# Minibinder mutations against a Bacteriovoracales transcriptional regulator

The target is a transcriptional regulator from Bacteriovoracales.

Target sequence: MALMNEIELEKFINTPGADHRSHLNRLKRIQGQLESLINLVEDGKYCINIVHRSKTIRGALRGFESSVMENHLRGCVAKAIQSQDTKLIDEKIDQLCTIIRKD

Starting binder sequence: SSKAERLLEEAISILKKANKYYKEGKDLHEVKRVLEDAIEKVEILVEKAKDDPDISFNIKYIVMFLKQYLKHTKQRIAQ

Structure prediction before any mutation:
């Protein structure tokens, strides 16, 4: 829930068609993985298993982020490049650099 | 890590140099060659950064950006 409020979810839902549904399906799978991890902790399962499951979930989140970024690159960035508007392209590069730099 | 952060900055520098070539280049075949070289170099940086998955993924986004440039350049050549 802290990941998306209603306004952010509505913007996500209003992205182009099949891609937003794929994003939601990925998130639902990750939600299920978190629920399973909660059960492992509640059941007092061994620490190695809990850490392993946590690492798997981090990998799944990374896959989700990559899917969202790929959609952005194929859509918004591709359109900026096709327009040959050099100022808009520079803005998309600056936005990318901001996201990918630590801090 | 410091190594992975330097690899990311190197990839960003390659992207910015390729962007300058793309904007200023008049010979589309040379622009295509520059973009292909940039992609190859950044893909090497992805592999070098593989021990830091977050940074490695971030460098991959630069590869994808460059590939959009390459795709558009190829389309212009075909016209």
């Amino acid at each position: 829930m802290a990941l998306m409020n209603e306004i952010e979810l509505e913007k996500f839902i209003n992205t182009p068609g099949a891609d937003h549904r794929s994003h939601l399906n990925r998130l639902k799978r990750i939600q299920g993985q978190l629920e399973s991890l909660i059960n492992l902790v509640e059941d007092g399962k061994y620490c190695i298993n809990i850490v392993h499951r946590s690492k798997t979930i981090r990998g799944a989140l990374r896959g989700f982020e990559s899917s969202v970024m790929e959609n952005h690159l194929r859509g918004c960035v591709a359109k900026a490049i096709q327009s040959q508007d050099t100022k808009l392209i520079d803005e998309k590069i600056d936005q990318l650099c901001t996201i990918i730099r630590k801090d | 890590s410091s190594k992975a952060e330097r690899l990311l900055e190197e990839a960003i520098s390659i992207l910015k140099k390729a962007n300058k070539y793309y904007k200023e280049g008049k010979d589309l075949h040379e622009v295509k060659r520059v973009l292909e070289d940039a992609i190859e170099k950044v893909e090497i940086l992805v592999e070098k950064a593989k021990d830091d998955p977050d940074i490695s993924f971030n460098i991959k986004y630069i590869v994808m950006f460059l590939k959009q440039y390459l795709k558009h350049t190829k389309q212009r050549i075909a016209q």

Every structure and binding outcome here is computed, with nothing measured experimentally.

## The hydrophobic face of helix 3

Design 1. Does mutating the starting binder from Y to L at position 61 and Y to V at position 69 compromise binding?

Result: Yes, predicted binding is far worse, so the start remains the parent sequence. Binder L61 keeps target M69 and trades S66 for L96 and I100, while binder V69 keeps target I81 but loses I89. The smaller side chains may fill this hydrophobic surface poorly, though neither can be blamed alone.

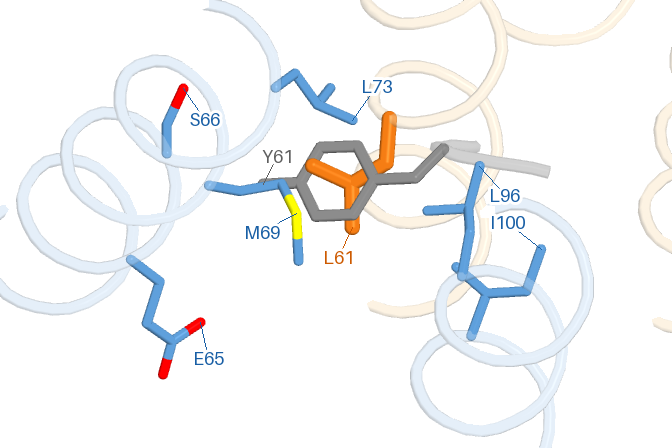
Y to L at position 61 near target S66, M69, L96 and I100, with the old side chain gray, the new orange and target residues blue. The close-ups each come from a single predicted structure, whose polar contacts are dashed; only those that persist from model to model count as bonds in the text.

Design 2. What do F to M at position 57 and Q to L at position 68 do to binding?

Result: They enhance predicted binding, and both enter the parent sequence. Binder M57 lies against target R62 and S66, as phenylalanine did. Binder L68 keeps glutamine's contact with target L73 and adds V77, A78 and I81. Covering that nonpolar patch with leucine plausibly helps, although the mutations are not separated.

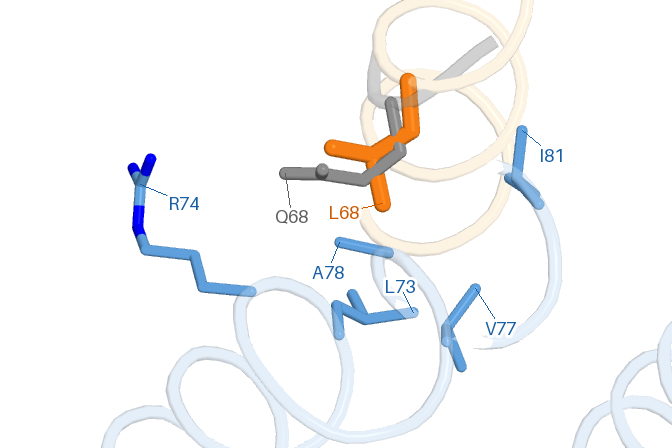
Q to L at position 68, with target L73, V77, A78 and I81.

Design 3. Would you keep or drop the variant with Y to W at position 61 and Y to M at position 69?

Result: Keep it; modelled binding improves, and both mutations join the parent sequence. Binder W61 retains target S66, M69 and L96 and exchanges L73 for I100. The binder's M69 touches target I81 but not I89, and binder N58 loses its hydrogen bond to the target's I100 backbone. The broad indole ring may outweigh these losses, but methionine could also contribute.

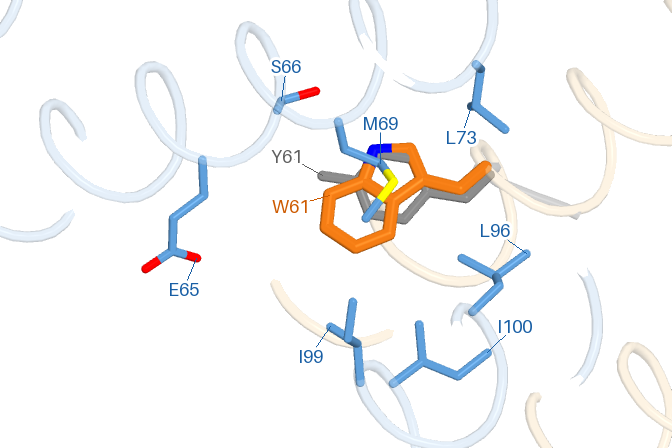
Y to W at position 61, with target S66, M69, L96 and I100.

## The amino terminus and helix 1

Design 4. Would you expect S to P at position 1 and K to E at position 17 to loosen the binder's hold?

Result: No, the predicted hold is about the same, and the parent sequence stands. Neither position makes lasting contact with the target, before or after, which probably explains why even a charge reversal is tolerated.

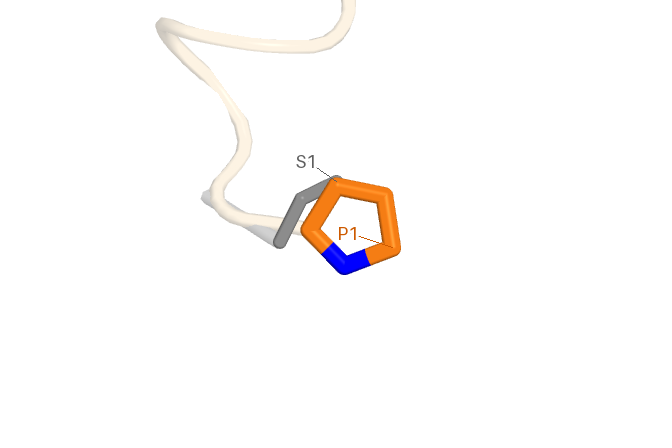
S to P at position 1, with no target residue near enough to draw.

Design 5. Do I to E at position 12 and K to R at position 16 compromise binding?

Result: No, computed binding roughly matches the parent sequence, which is retained. Binder E12 gives up isoleucine's packing against target I100 and R101 for a salt bridge to R101, while binder E9 loses its own. Binder R16 replaces a lysine near the like-charged target R101, touching target I93 and pairing with D94. Gains and losses may cancel.

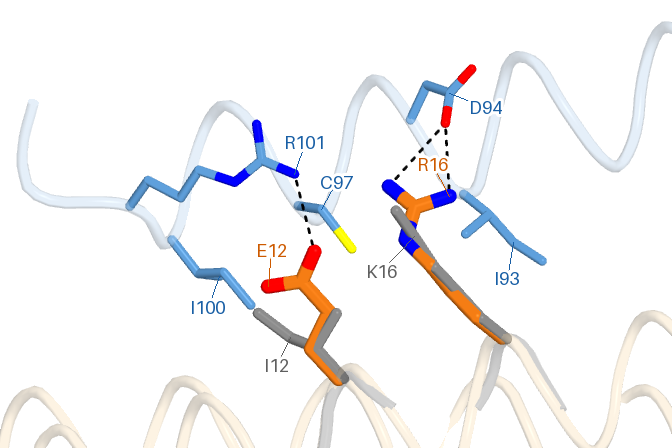
I to E at position 12 and K to R at position 16, with target I93, D94 and R101.

## Along helix 3, with neighbors on helix 1

Design 6. How do W to K at position 61 and F to L at position 65 affect binding?

Result: They greatly impair predicted binding and are discarded. Binder K61 only grazes the surface tryptophan covered. Binder F65 spans target V77, I81, I89, K92 and I93, whereas leucine meets I93 and L96. Putting a charge beside hydrophobic residues is a likely cost, though this pair cannot establish that.

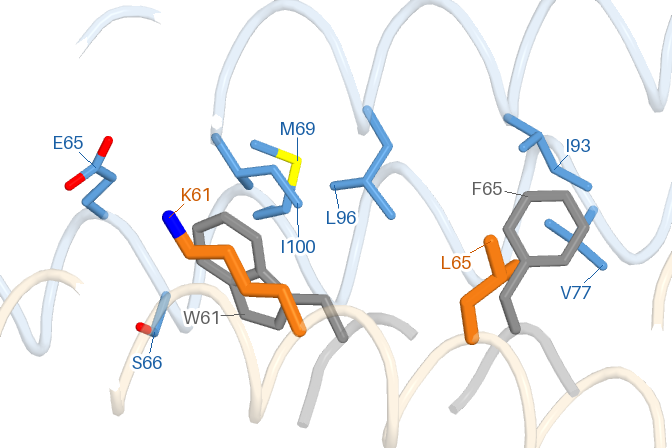
W to K at position 61 and F to L at position 65, with target M69, I93, L96 and I100.

Design 7. Would you keep or drop P to E at position 53 together with H to N at position 72?

Result: Either way; modelled binding hardly shifts, and the parent sequence stays. Binder E53 adds a salt bridge to target R62, while binder N72 keeps target I81 but loses Q82 and Q84. These changes may offset each other or simply matter little.

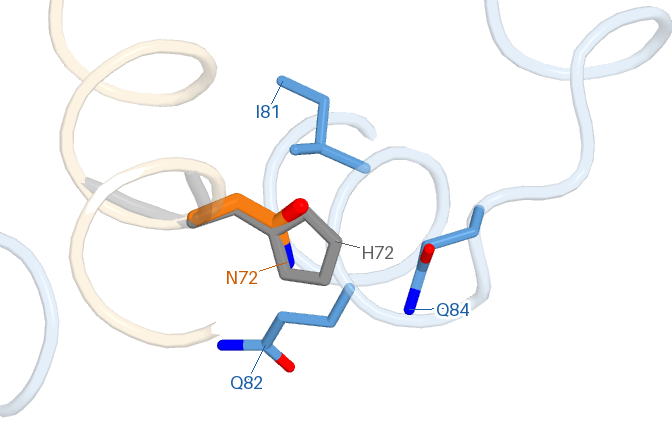
H to N at position 72, with target I81, Q82 and Q84.

Design 8. Should E to D at position 9 and Q to H at position 75 loosen the hold?

Result: No, the computed hold is essentially unchanged, and neither is adopted. The shorter binder D9 still forms a salt bridge with target R101, and binder position 75 stays clear of the target.

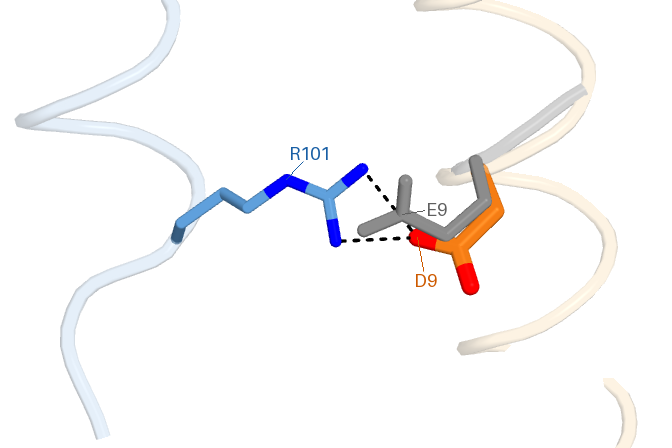
E to D at position 9, with target R101.

Design 9. Is binding compromised by E to W at position 9 and M to Q at position 57?

Result: No, it is predicted to match the parent sequence, which carries on. Binder W9 rests against target R101 in place of the salt bridge, suggesting that bridge is replaceable. Binder Q57 preserves contact with target R62 and S66 and adds a hydrogen bond to the R62 backbone, without evident net benefit.

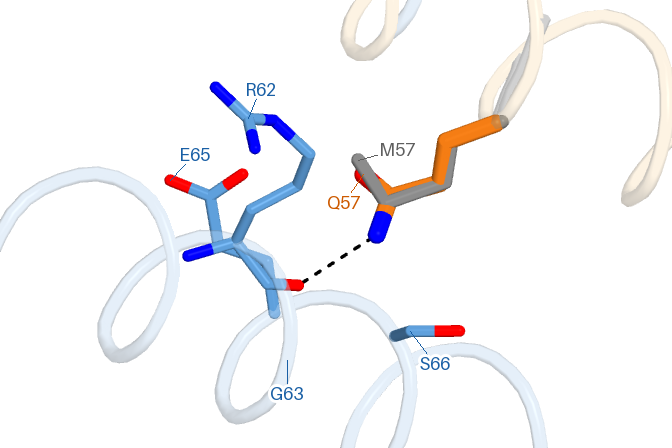
M to Q at position 57, with target R62 and S66.

Design 10. What happens to binding with E to K at position 9 and F to N at position 65?

Result: Predicted binding is impaired, and both are rejected. Binder K9 loses the salt bridge to target R101. Binder N65 touches only target L96, abandoning phenylalanine's broad contact. A small amide probably suits this nonpolar surface poorly, but the charge reversal may share the blame.

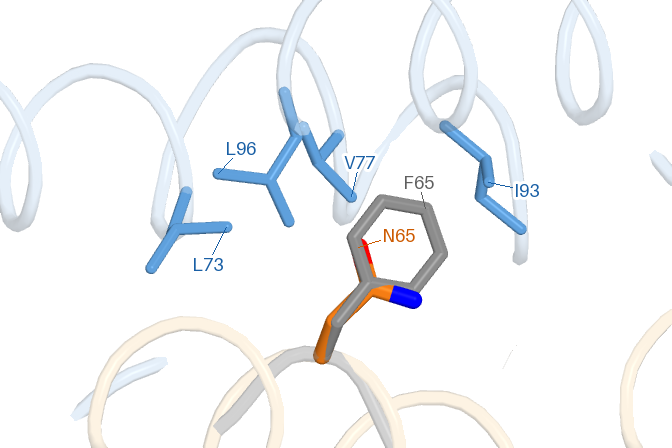
F to N at position 65, with target L73, V77, I93 and L96.

Design 11. Would you keep or drop L to I at position 8 with M to L at position 57?

Result: Either way; computed binding stays level, so the parent sequence remains. Binder I8 still meets target I100, and binder L57 still meets target R62 and S66, as might be expected of conservative hydrophobic swaps.

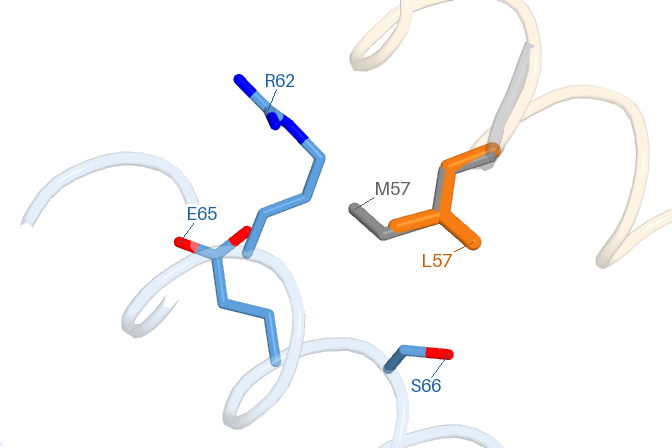
M to L at position 57, with target R62, E65 and S66.

Design 12. Would you expect L to W at position 68 and M to Y at position 69 to loosen the hold?

Result: Yes, the predicted hold loosens greatly, and both are dropped. Binder W68 keeps target A78 but shifts from L73 to R74, while binder Y69 regains target I89. Tyrosine already occupies position 69 in design 2, so suspicion falls on tryptophan's bulk, although undoing the methionine may cost something too.

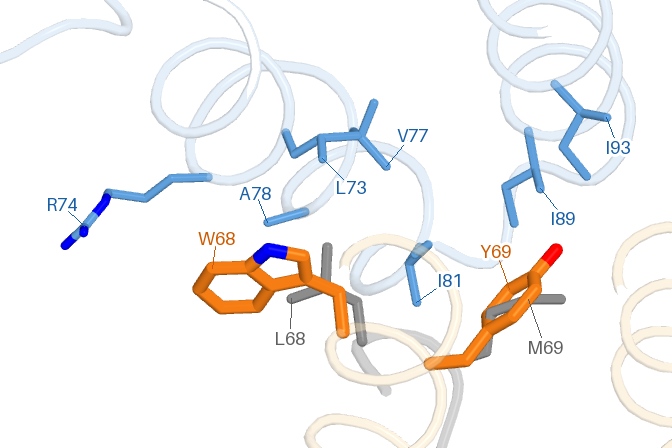
L to W at position 68 and M to Y at position 69, with target R74, A78, I81 and I89.

## The rim around target Q82 and Q84

Design 13. Do Y to W at position 22 and H to R at position 72 compromise binding?

Result: No, modelled binding is comparable, and the parent sequence is kept. Binder W22 settles against target Q84 and I89, whereas tyrosine only brushes I81 and I89. Binder R72 keeps histidine's contacts and adds hydrogen bonds to target Q84 and the Q82 backbone. The extra contacts bring no clear gain, perhaps because water competes for these polar groups.

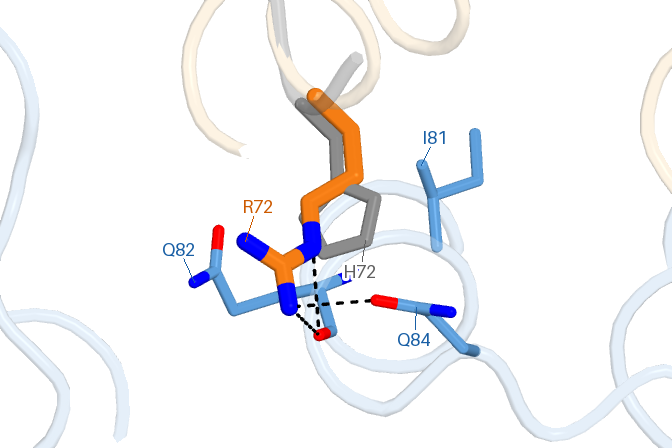
H to R at position 72, with target I81, Q82 and Q84.

Design 14. What do H to Q at position 72 and R to H at position 76 do to binding?

Result: They leave predicted binding about the same and are not carried forward. Binder Q72 keeps target I81 and Q82 but loses Q84, which binder H76 now hydrogen bonds as well as touches. This rim seems to accept various polar side chains.

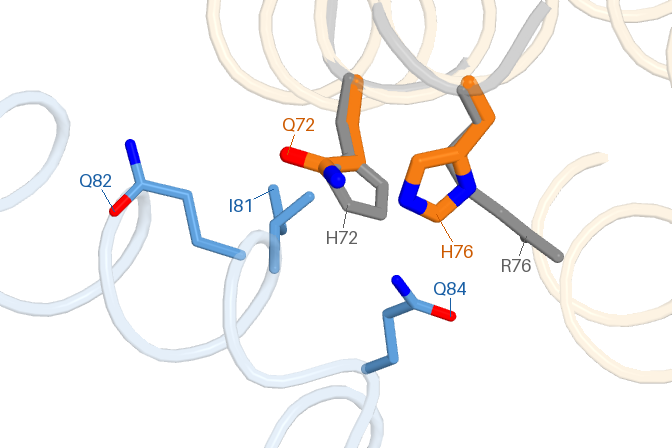
H to Q at position 72 and R to H at position 76, with target I81, Q82 and Q84.

## The surface around target I93 and L96

Design 15. Would you keep or drop W to Q at position 61 with L to I at position 68?

Result: Drop it; computed binding suffers. Binder Q61 retains target M69 but loses S66, L96 and I100. Binder I68 keeps target L73 and A78 and adds I81. The missing aromatic ring looks the likelier cause, though isoleucine is not tested alone.

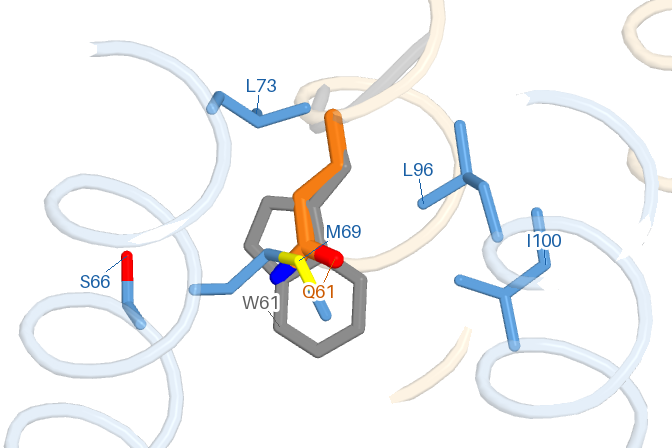
W to Q at position 61, with target S66, M69, L96 and I100.

Design 16. Would L to I at position 15 and Q to M at position 75 loosen the hold?

Result: No, the modelled hold is much the same, and the parent sequence stands. Binder I15 preserves leucine's hydrophobic contact with target I93, while binder position 75 again finds no stable partner.

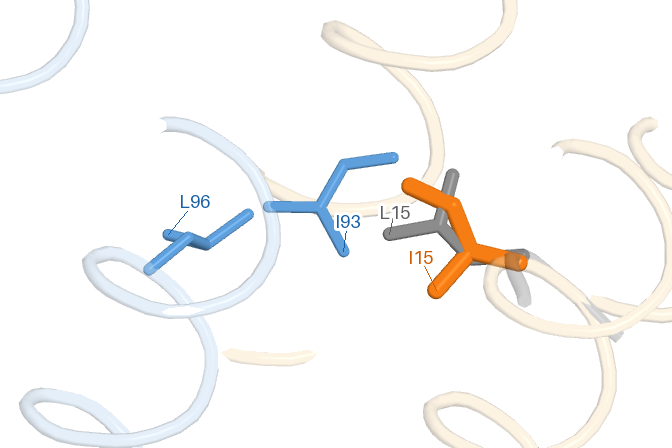
L to I at position 15, with target I93 and L96.

Design 17. Do F to L at position 65 and Q to I at position 75 compromise binding?

Result: No, predicted binding roughly matches the parent sequence, which stays. Binder L65 keeps only target I93, and binder I75 lies off the interface, so the contacts do not explain this tolerance. It does suggest that lysine at position 61 drives much of the loss in design 6.

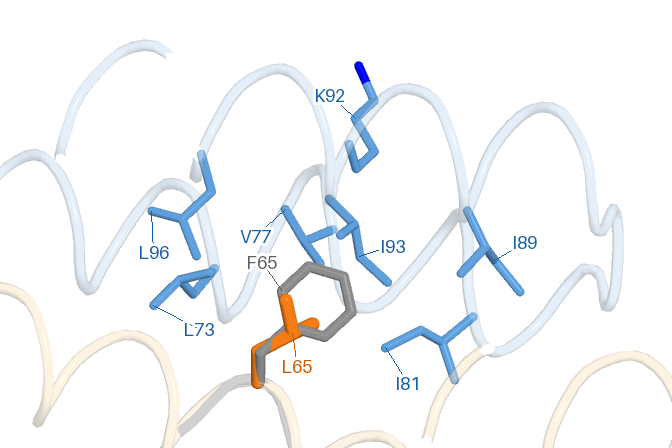
F to L at position 65, with target V77, I81, I89 and I93.

Design 18. How does binding respond to F to I at position 65 and M to L at position 69?

Result: Computed binding is impaired, and neither is kept. Binder I65 contacts target L73, I93 and L96, binder L69 still touches target I81, and binder L68 loses target L73. Since leucine is tolerated at position 65, size alone is an unlikely explanation. Isoleucine's branching near the backbone or the loss of methionine may matter.

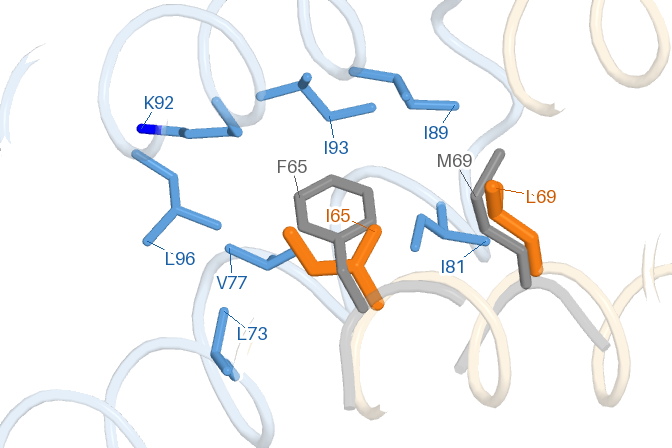
F to I at position 65 and M to L at position 69, with target L73, I81, I93 and L96.

Design 19. Would you keep or drop N to Y at position 19 with F to Y at position 65?

Result: Drop it; predicted binding suffers. Binder Y19 keeps asparagine's partners, target D90 and I93, and adds I89 and backbone hydrogen bonds. Binder Y65 trades target I81 and I89 for L73 and L96. Meanwhile binder I12 loses target C97, and binder L15 loses target I93. Added bulk at position 19 or a poorly accommodated hydroxyl at position 65 may disturb the fit.

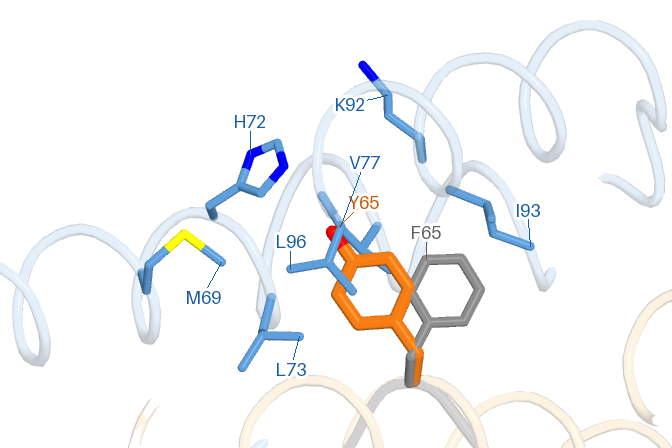
F to Y at position 65, with target L73, V77, I93 and L96.

## The whole interface

Design 3 is the best overall and is predicted to bind far better than the start. It carries F to M at position 57, Y to W at position 61, Q to L at position 68 and Y to M at position 69.

Final binder sequence: SSKAERLLEEAISILKKANKYYKEGKDLHEVKRVLEDAIEKVEILVEKAKDDPDISMNIKWIVMFLKLMLKHTKQRIAQ

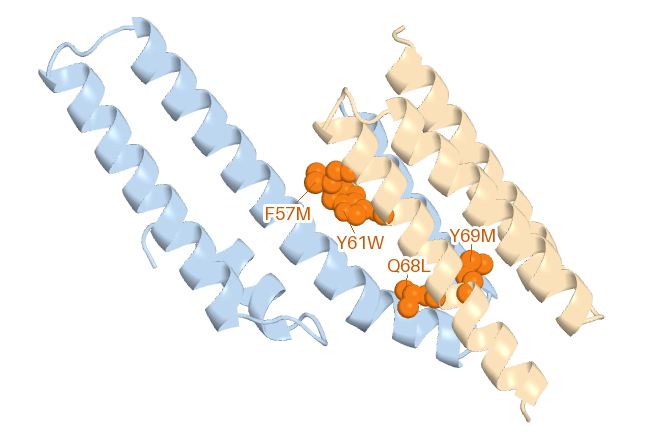
The final complex, with the target pale blue, the binder pale orange and side chains that differ from the start as orange spheres.

The predictions favor a hydrophobic face on binder helix 3: tryptophan at position 61 against target M69, L96 and I100, phenylalanine or leucine at 65 against target I93, leucine at 68 against target L73 and A78, and methionine at 69 against target I81. Because mutations come in pairs, these individual preferences are inferences.

Binder helix 1 supplies supporting contacts and accepts leucine or isoleucine at positions 8 and 15. Position 57 accepts methionine, leucine or glutamine, and position 72 various polar residues. Extra peripheral salt bridges and hydrogen bonds bring no clear predicted gain.

The designs predicted to bind worse suggest avoiding leucine, lysine or glutamine at position 61; asparagine, isoleucine or tyrosine at 65; and tryptophan at 68.